# Reshaping a minibinder for a DUF1573 protein

A proline juts from a loop of the target, a DUF1573 domain-containing protein from Bacteroidota, and the modeled binder cups it with a methionine and phenylalanines. The structures here, and every effect on binding, are computed estimates that no experiment has tested.

The target sequence is: MKKIFTLLVVFGLAITSATAQETSKKAKKAKTTVAKVNGAGMVFDSETIDYGTIAHNSDGKREFVFTNNGNAPLIITNAQGSCGCTVPSSPKEPIMPGAKGVIGVKYATDRVGAFTKTVTITSNATGQPTKILTIKGNVLPDEVKS

The 92-residue starting binder is: SLIEELKQEIREVMMEMMLQGNEIFQELDEDDEELFEELSDFFEKKFTRLYKKFLKVRDNDDISDEEFERFVREFMKLVEEFQSIVEKFESR

The two are predicted to dock like this:
């Protein structure tokens, strides 16, 4: 069992802390293409999903598909809806370079009317520590007058 | 169980390597091209291969002690390789 503690100690040598403290931003540029020098990437096929006009209590689940277009694993640490009516789900596993992943979203379609809501994704993606995705649509009321 | 606790610890260490690796990528500059390529190869090939094996190990509730120990040895080699890259980064 000491192997596990040794492993954690070796890995956690606070190397990142010292690096972050130095903030050694040599205002310089990468000679390679942007995706190859930037670490983890996250590029969505679409950043907006329009449900269109949908029935009351219809299926509220939709999916945002993305690709890790970087050269390091992508880790999504949080996904948060703008209201309780918008419930996201995100991969618990890292997305390896070149692989695809899915952000699920469920809108509460028991809420009648037009909606525009967002999902905020927190990740290690370079240059976009937060990413905002949008859902919109219009939920019709039930048929009136029977 | 002890094996299930170790699986969780391994997952956390692999997550930390990914986070630290991304931070290192952001600190590298044009004078660091060899290290950039070494770190890229590490994550794109070696880390990715072992992470796929880890997922199979994690999902195998009946894994033998011997098979799990073989995986742990591969994991420790991966950690050592990452630390070598970190040492190069810090000495640049």
């Amino acid at each position: 069992m000491k192997k596990i503690f040794t492993l954690l100690v070796v890995f956690g040598l606070a190397i990142t802390s010292a690096t972050a403290q130095e903030t050694s931003k040599k205002a310089k540029k990468a000679k390679t293409t942007v995706a190859k020098v930037n670490g983890a990437g996250m590029v969505f096929d679409s950043e907006t999903i329009d449900y269109g006009t949908i029935a009351h209590n219809s299926d509220g689940k939709r999916e945002f598909v993305f690709t890790n277009n970087g050269n390091a694993p992508l880790i999504i640490t949080n996904a948060q809806g703008s209201c309780g009516c918008t419930v996201p789900s995100s991969p618990k596993e890292p997305i390896m370079p070149g692989a695809k992943g899915v952000i699920g979203v469920k809108y509460a379609t028991d809420r009648v009317g037009a909606f525009t809501k967002t999902v905020t994704i927190t990740s290690n993606a370079t240059g976009q520590p937060t990413k905002i995705l949008t859902i919109k649509g219009n939920v019709l009321p039930d048929e009136v007058k029977s | 169980s002890l094996i299930e606790e170790l699986k969780q610890e391994i997952r956390e260490v692999m997550m930390e390597m990914m986070l630290q690796g991304n931070e290192i990528f952001q600190e590298l500059d044009e004078d660091d091209e060899e290290l950039f390529e070494e770190l890229s190869d590490f994550f794109e090939k070696k880390f990715t291969r072992l992470y796929k094996k880890f997922l199979k190990v994690r999902d195998n509730d009946d894994i033998s002690d011997e098979e799990f120990e073989r995986f742990v040895r591969e994991f420790m080699k991966l950690v050592e390789e990452f630390q070598s890259i970190v040492e190069k980064f810090e000495s640049r």

That proline is target Pro73. The binder's first two helices cover it and the nearby target residues Asn71, Ile75 and Met96, while its first and third helices meet the target's N-terminal helix. Each mutant is made from the best design so far, called the template, and compared with it.

Mutant 1. According to the prediction, p.Ser40Ala with p.Glu90Arg makes the binder worse at holding the target. In the template, Ser40 on helix 2 hydrogen-bonds to target Asn71, and Glu90 on helix 3 rests against target Ile15. Alanine lacks the hydroxyl for that bond, and arginine reverses the charge at position 90. The mutant cannot be placed reliably on the target, and either change could be responsible.

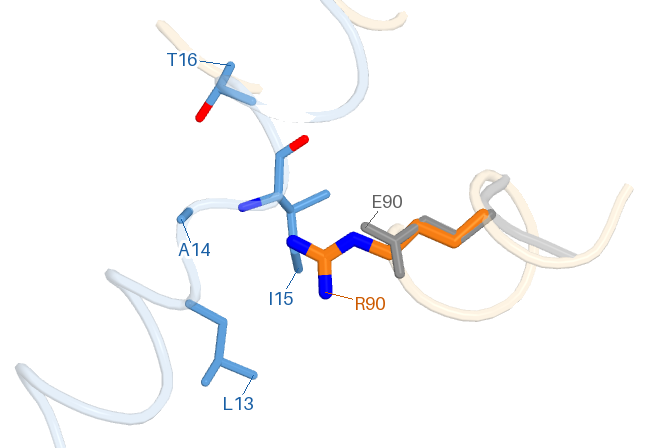
p.Glu90Arg near target Ala14, Ile15 and Thr16, overlaid on the template's pose, with the old side chain gray, the new one orange and target residues blue. Here and below, any dashes link polar atoms that lie close in one sampled model; a bond that most other predictions lack is treated as absent in the text.

Mutant 2. p.Leu19Glu is predicted to weaken binding. The binder's Leu19, on helix 1, lies against target Ile75, a natural pairing of greasy side chains. A carboxylate is costly to take out of water, which may explain why the mutant finds no convincing binding position.

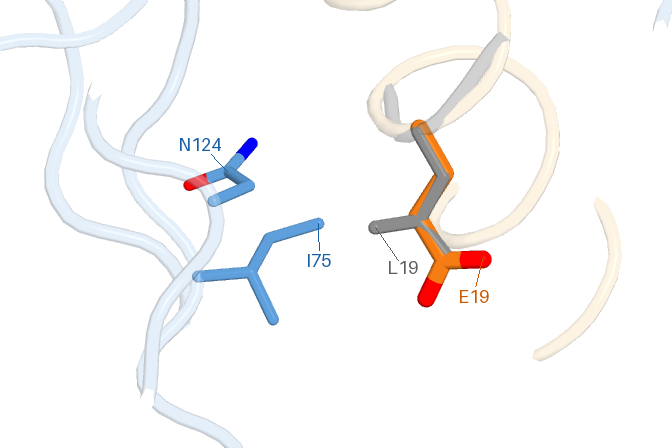
p.Leu19Glu beside target Ile75 and Asn124, overlaid on the template's pose.

Mutant 3. Relative to the template, p.Glu44Gln with p.Tyr51Phe is predicted to bind worse. On binder helix 2, Glu44 leans on target Asn71 and Pro97, while Tyr51 covers target Pro94 and Met96 and hydrogen-bonds to target Glu93. Phenylalanine keeps the ring but cannot make that bond. This is a plausible cost, though the mutant's placement is uncertain and the lost charge at position 44 could also matter.

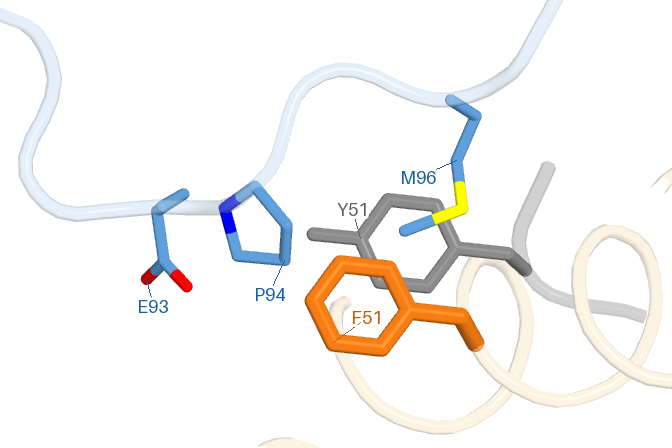
p.Tyr51Phe with target Glu93, Pro94 and Met96.

Mutant 4. The p.Phe47Tyr mutant is predicted to have lower affinity. Binder Phe47, on helix 2, nestles against target Pro73 and Met96. Tyrosine adds only a hydroxyl, yet no dependable complex emerges, suggesting that this nonpolar spot has little room for an extra polar atom.

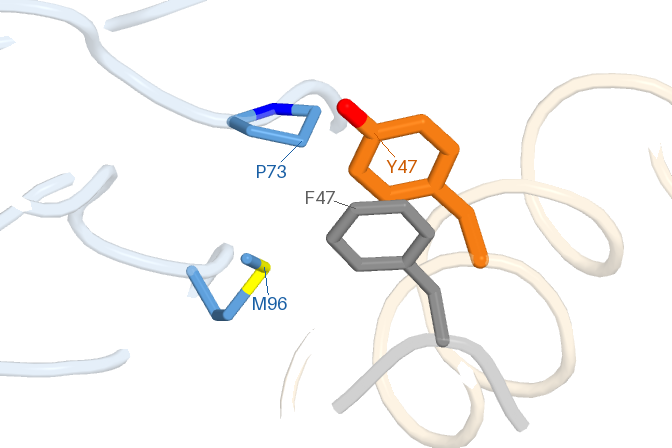
p.Phe47Tyr with target Pro73 and Met96.

Mutant 5. If p.Leu19Lys and p.Glu30Lys were made together, binding would be expected to suffer. Binder Glu30, in a loop, only grazes target Lys28, whereas Leu19 sits against target Ile75. The new contacts are uncertain and the changes cannot be separated, but the result fits the idea that Ile75 prefers a hydrophobic partner to either charge.

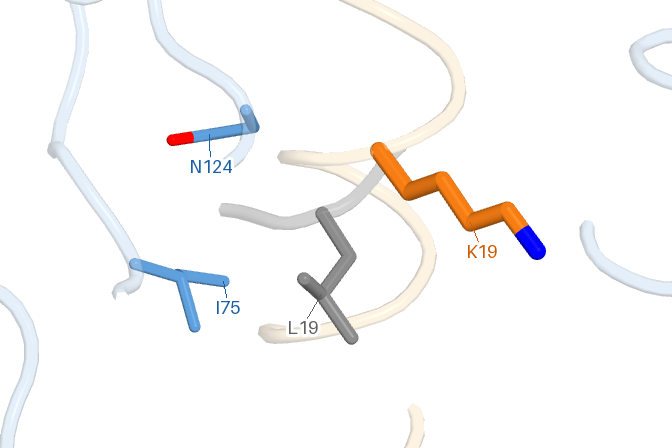
p.Leu19Lys with target Ile75 and Asn124.

Mutant 6. According to the prediction, p.Gln20Leu makes the binder better at holding the target. Gln20, on binder helix 1, has no consistent partner, but leucine settles against Ile15 of the target's helix. The binder also shifts, bringing its Leu6 onto target Met1. The added hydrophobic contact is a likely source of the gain, and this mutant becomes the template.

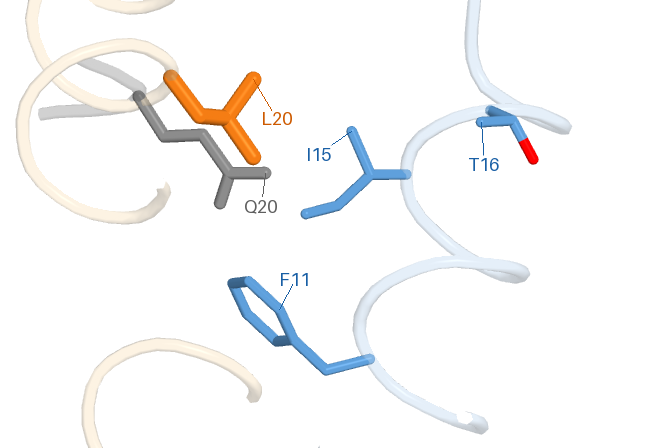
p.Gln20Leu with target Phe11, Ile15 and Thr16.

Mutant 7. p.Val13Ile leaves predicted binding about unchanged. Val13, on binder helix 1, rests on target Leu8, while the longer isoleucine finds no lasting contact. The binder moves, and its Leu6 and Leu20 leave target Met1 and Ile15. These losses do not explain the level outcome, and the template stays.

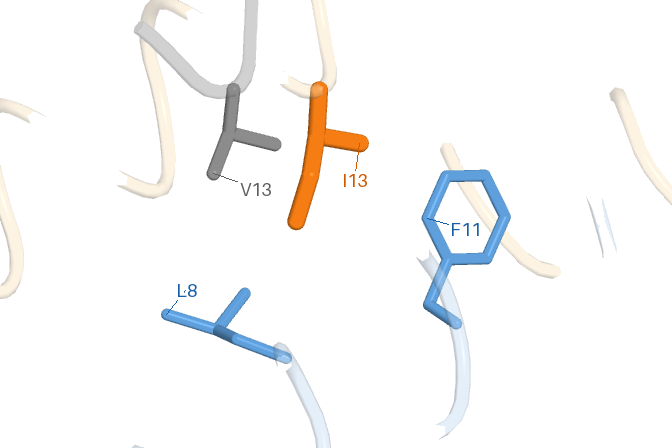
p.Val13Ile with target Leu8 and Phe11.

Mutant 8. Relative to the template, p.Asp29Asn with p.Leu55Lys is predicted to bind far better. Binder loop residue 29 merely trades a glancing contact with target Lys25 for one with target Thr23. On helix 2, Leu55 hardly reaches target Glu93, but lysine lies against it, putting positive charge near an acid. Removing Asp29's negative charge may help too, and neither change is tested alone. Although the binder shifts and its Leu6 loses target Met1, both changes enter the template.

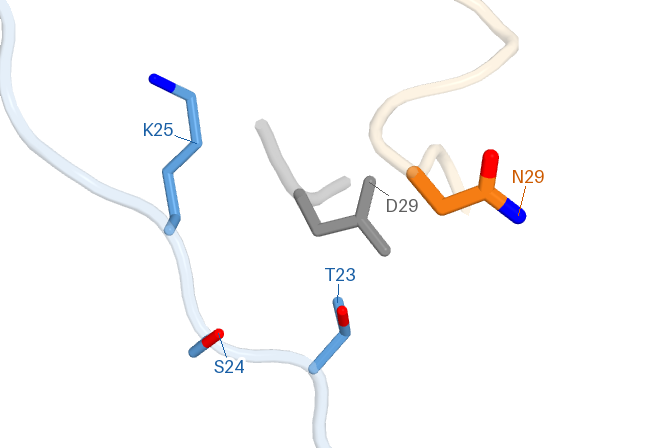
p.Asp29Asn with target Thr23, Ser24 and Lys25.

Mutant 9. On this new template, p.Val13Ile is predicted to roughly preserve affinity. Binder Val13 now only brushes target Ile4, and isoleucine has no regular partner in the shifted complex. With so little contact at stake, an extra carbon seems to matter little. Valine stays.

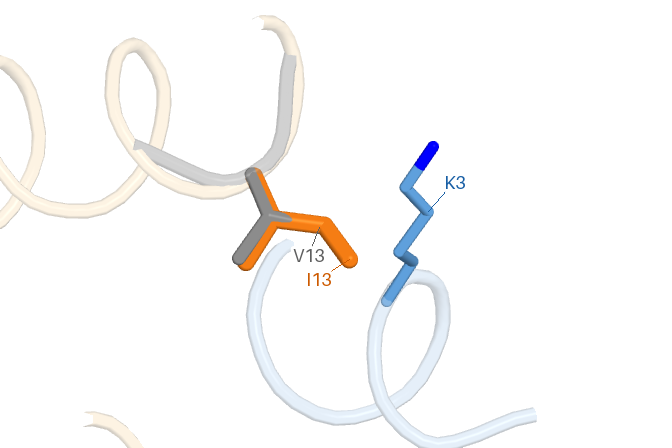
p.Val13Ile near target Lys3, with the old binder overlaid on the new pose.

Mutant 10. If p.Phe47Trp were made, the models predict that binding would be severely compromised. Tryptophan puts a larger double ring where binder Phe47 meets target Pro73 and Met96, and the mutant has no credible position on the target. Taken with the tyrosine result, this suggests a snug space that phenylalanine already fills.

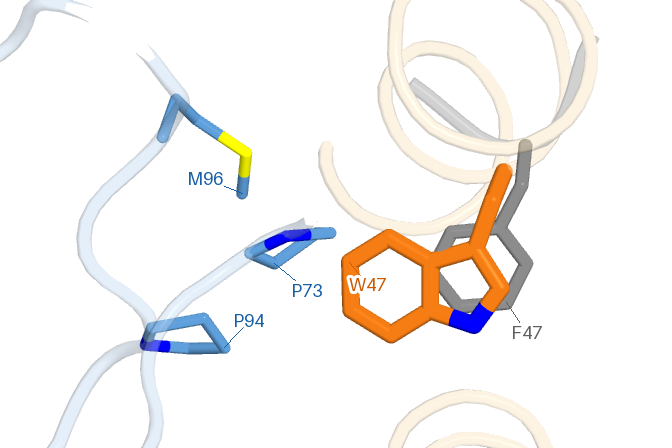
p.Phe47Trp with target Pro73, Pro94 and Met96.

Mutant 11. According to the prediction, p.Glu9Gln makes the binder no better or worse at holding the target. Glu9, on binder helix 1, makes no stable contact, and after a shift glutamine only skims target Leu8 and Val9. The charge here appears unimportant, and the change is not kept.

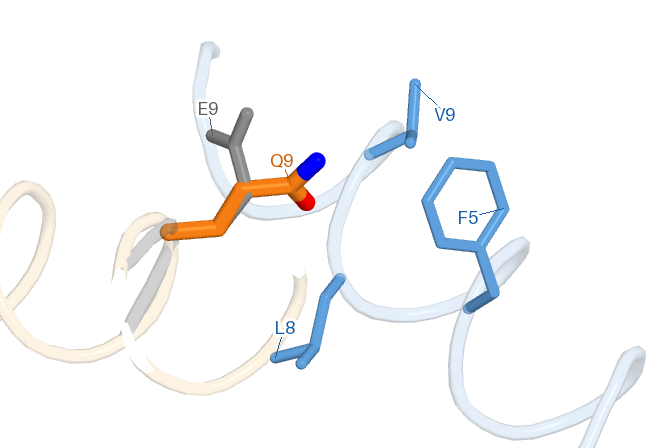
p.Glu9Gln near target Phe5, Leu8 and Val9, with the old binder overlaid on the new pose.

Mutant 12. Combining p.Ile10Thr and p.Phe47Tyr sharply weakens predicted binding. Binder Ile10 has no persistent target contact, though a polar threonine could disturb helix 1. Tyrosine again replaces the ring facing target Pro73 and Met96, and the complex is again uncertain. The drop exceeds that of mutant 4, but the template also differs, so threonine's share is unknown.

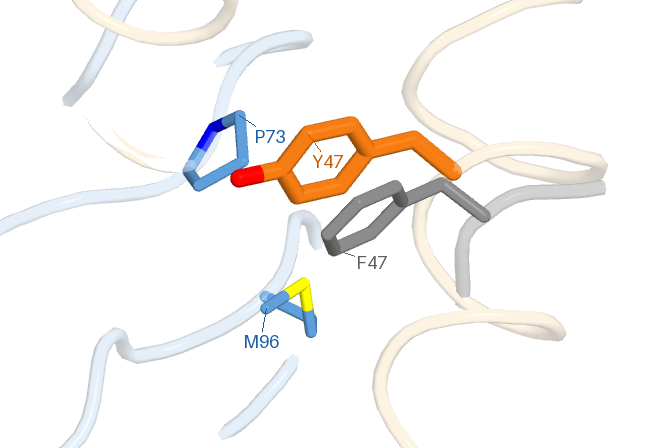
p.Phe47Tyr with target Pro73 and Met96.

Mutant 13. Relative to the template, p.Gln26Tyr is expected to bind far worse. Gln26, late in binder helix 1, hydrogen-bonds to target Thr126 and the backbone of target Asn38. The mutant cannot be positioned with confidence, perhaps because a bulky, rigid ring fits poorly where a slender amide sits.

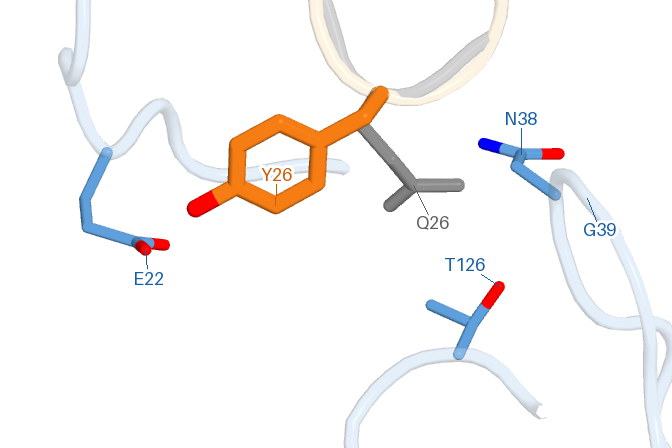
p.Gln26Tyr near target Glu22, Asn38, Gly39 and Thr126, overlaid on the template's pose.

Mutant 14. The p.Val79Ile mutant is predicted to lose affinity. Val79, on binder helix 3, makes only slight contact with target Leu7, while isoleucine presses against target Phe11 as the binder shifts. That pairing looks favorable, so the contacts do not account for the loss.

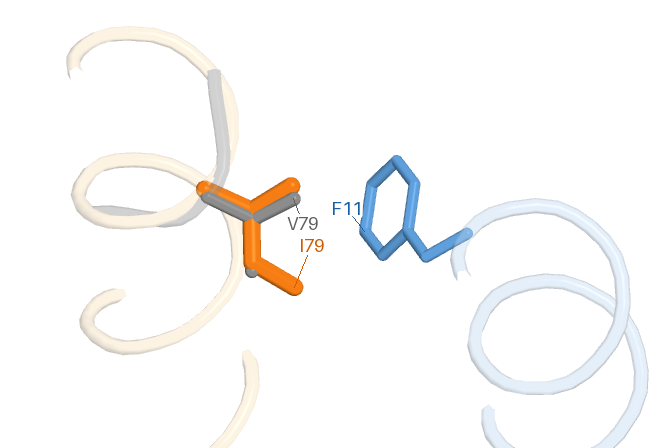
p.Val79Ile with target Phe11, with the old binder overlaid on the new pose.

Mutant 15. If p.Glu9Trp and p.Glu27Ile were made together, binding would be expected to stay largely untouched. Like the glutamate it replaces, binder Trp9 finds no steady partner. At the end of helix 1, Glu27 rests on target Ala18, whereas isoleucine just grazes target Thr23 and Lys26 in a shifted complex. Hydrophobic bulk seems to offer little without a surface to cover, and neither change is kept.

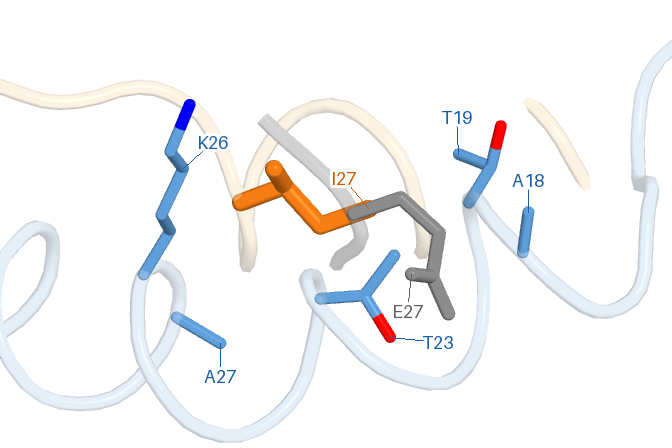
p.Glu27Ile near target Ala18, Thr19, Thr23 and Lys26.

Mutant 16. According to the prediction, p.Val13Ile with p.Phe25Leu makes the binder better at holding the target. Binder residue 13 goes from brushing target Ile4 to resting on target Phe11. On helix 1, Leu25 keeps phenylalanine's contacts with target Gly39, Asn71 and Ala72. The binder shifts so that its Asn22 reaches Ala72, while its Gln26 loses the hydrogen bonds to target Asn38 and Thr126. Since p.Val13Ile alone is neutral, the gain probably needs the smaller leucine, by itself or in combination. Both changes join the template.

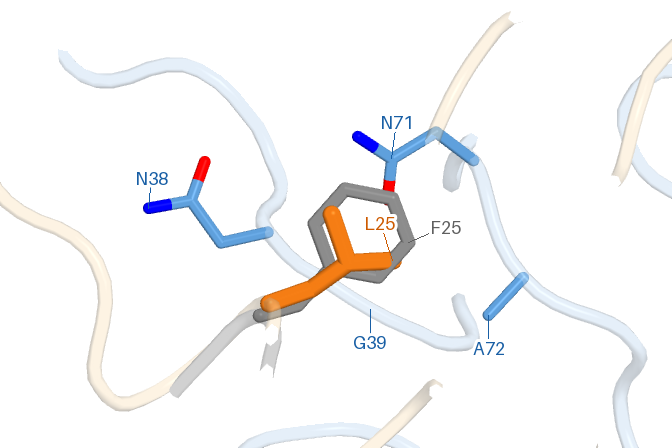
p.Phe25Leu with target Asn38, Gly39, Asn71 and Ala72, with the old binder overlaid on the new pose.

Mutant 17. p.Phe36Asn strengthens predicted binding. Phe36, on binder helix 2, simply leans on target Asn38, but asparagine hydrogen-bonds to it. As the binder shifts, its Leu25 leaves target Asn71 and gains a backbone hydrogen bond to Asn38, and its Gln26 regains the bonds to target Asn38 and Thr126. This polar patch seems to favor an amide over a ring, and the change is carried forward.

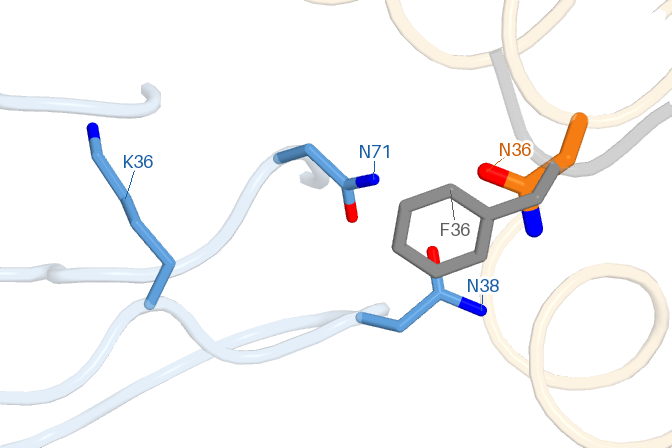
p.Phe36Asn with target Lys36, Asn38 and Asn71.

Mutant 18. Relative to the template, p.Glu27Asp is predicted to bind about the same. Binder Glu27 now lies against target Glu22, while the shorter aspartate scarcely reaches target Gln21. The binder moves and its Gln26 again loses its hydrogen bonds, which suggests that they are dispensable and that tyrosine's trouble there is its shape. The template stays.

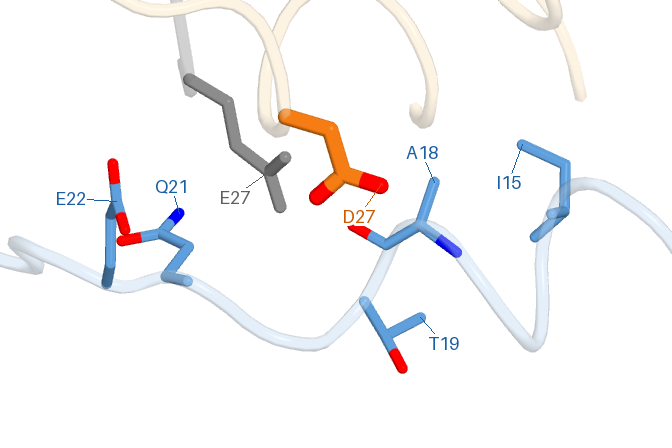
p.Glu27Asp near target Ala18, Thr19, Gln21 and Glu22.

The best design overall is mutant 17, which carries p.Val13Ile, p.Gln20Leu, p.Phe25Leu, p.Asp29Asn, p.Phe36Asn and p.Leu55Lys. Its interface is modeled with confidence, and it is predicted to bind far better than the starting binder.

Its sequence is: SLIEELKQEIREIMMEMMLLGNEILQELNEDDEELNEELSDFFEKKFTRLYKKFKKVRDNDDISDEEFERFVREFMKLVEEFQSIVEKFESR

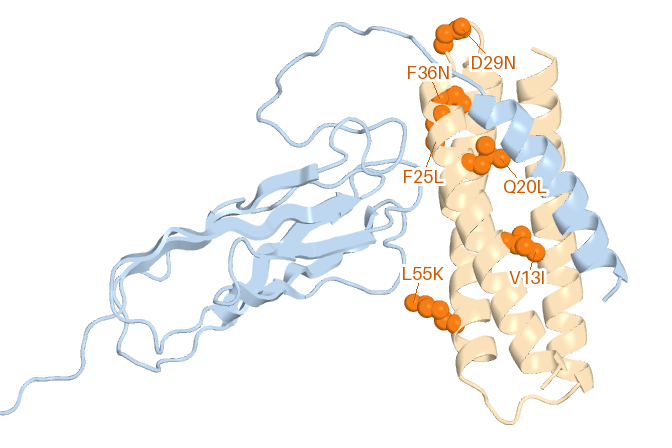
The final complex, with the target pale blue, the binder pale orange and the side chains that differ from the start as orange spheres.

The predictions favor a close-fitting hydrophobic center over target Pro73, Ile75, Pro94 and Met96, supplied by binder Met15, Met18, Leu19, Phe43, Phe47 and Tyr51. Of the side chains tried, phenylalanine suits position 47 and leucine suits position 19. Leucine also serves at binder position 25, beside target Gly39.

Around that center, the models favor polar partners: binder Asn36 and Gln26 at target Asn38, binder Asn22 at the backbone of target Ala40 and Asn124, and binder Ser40 at target Asn71. Target Glu93 draws binder Tyr51, Lys55 and Arg58. The evidence for positions 25, 40, 51 and 55 comes only from paired changes, as does that for the uncharged Asn29.

Contacts with the target's N-terminal helix are less dependable. Leucine is favored at binder position 20, yet its contact with target Ile15 does not persist, and binder positions 9, 13 and 27 tolerate the changes tried. The predictions argue against charge at binder position 19, larger rings at 47, tyrosine at 26 and isoleucine at 79.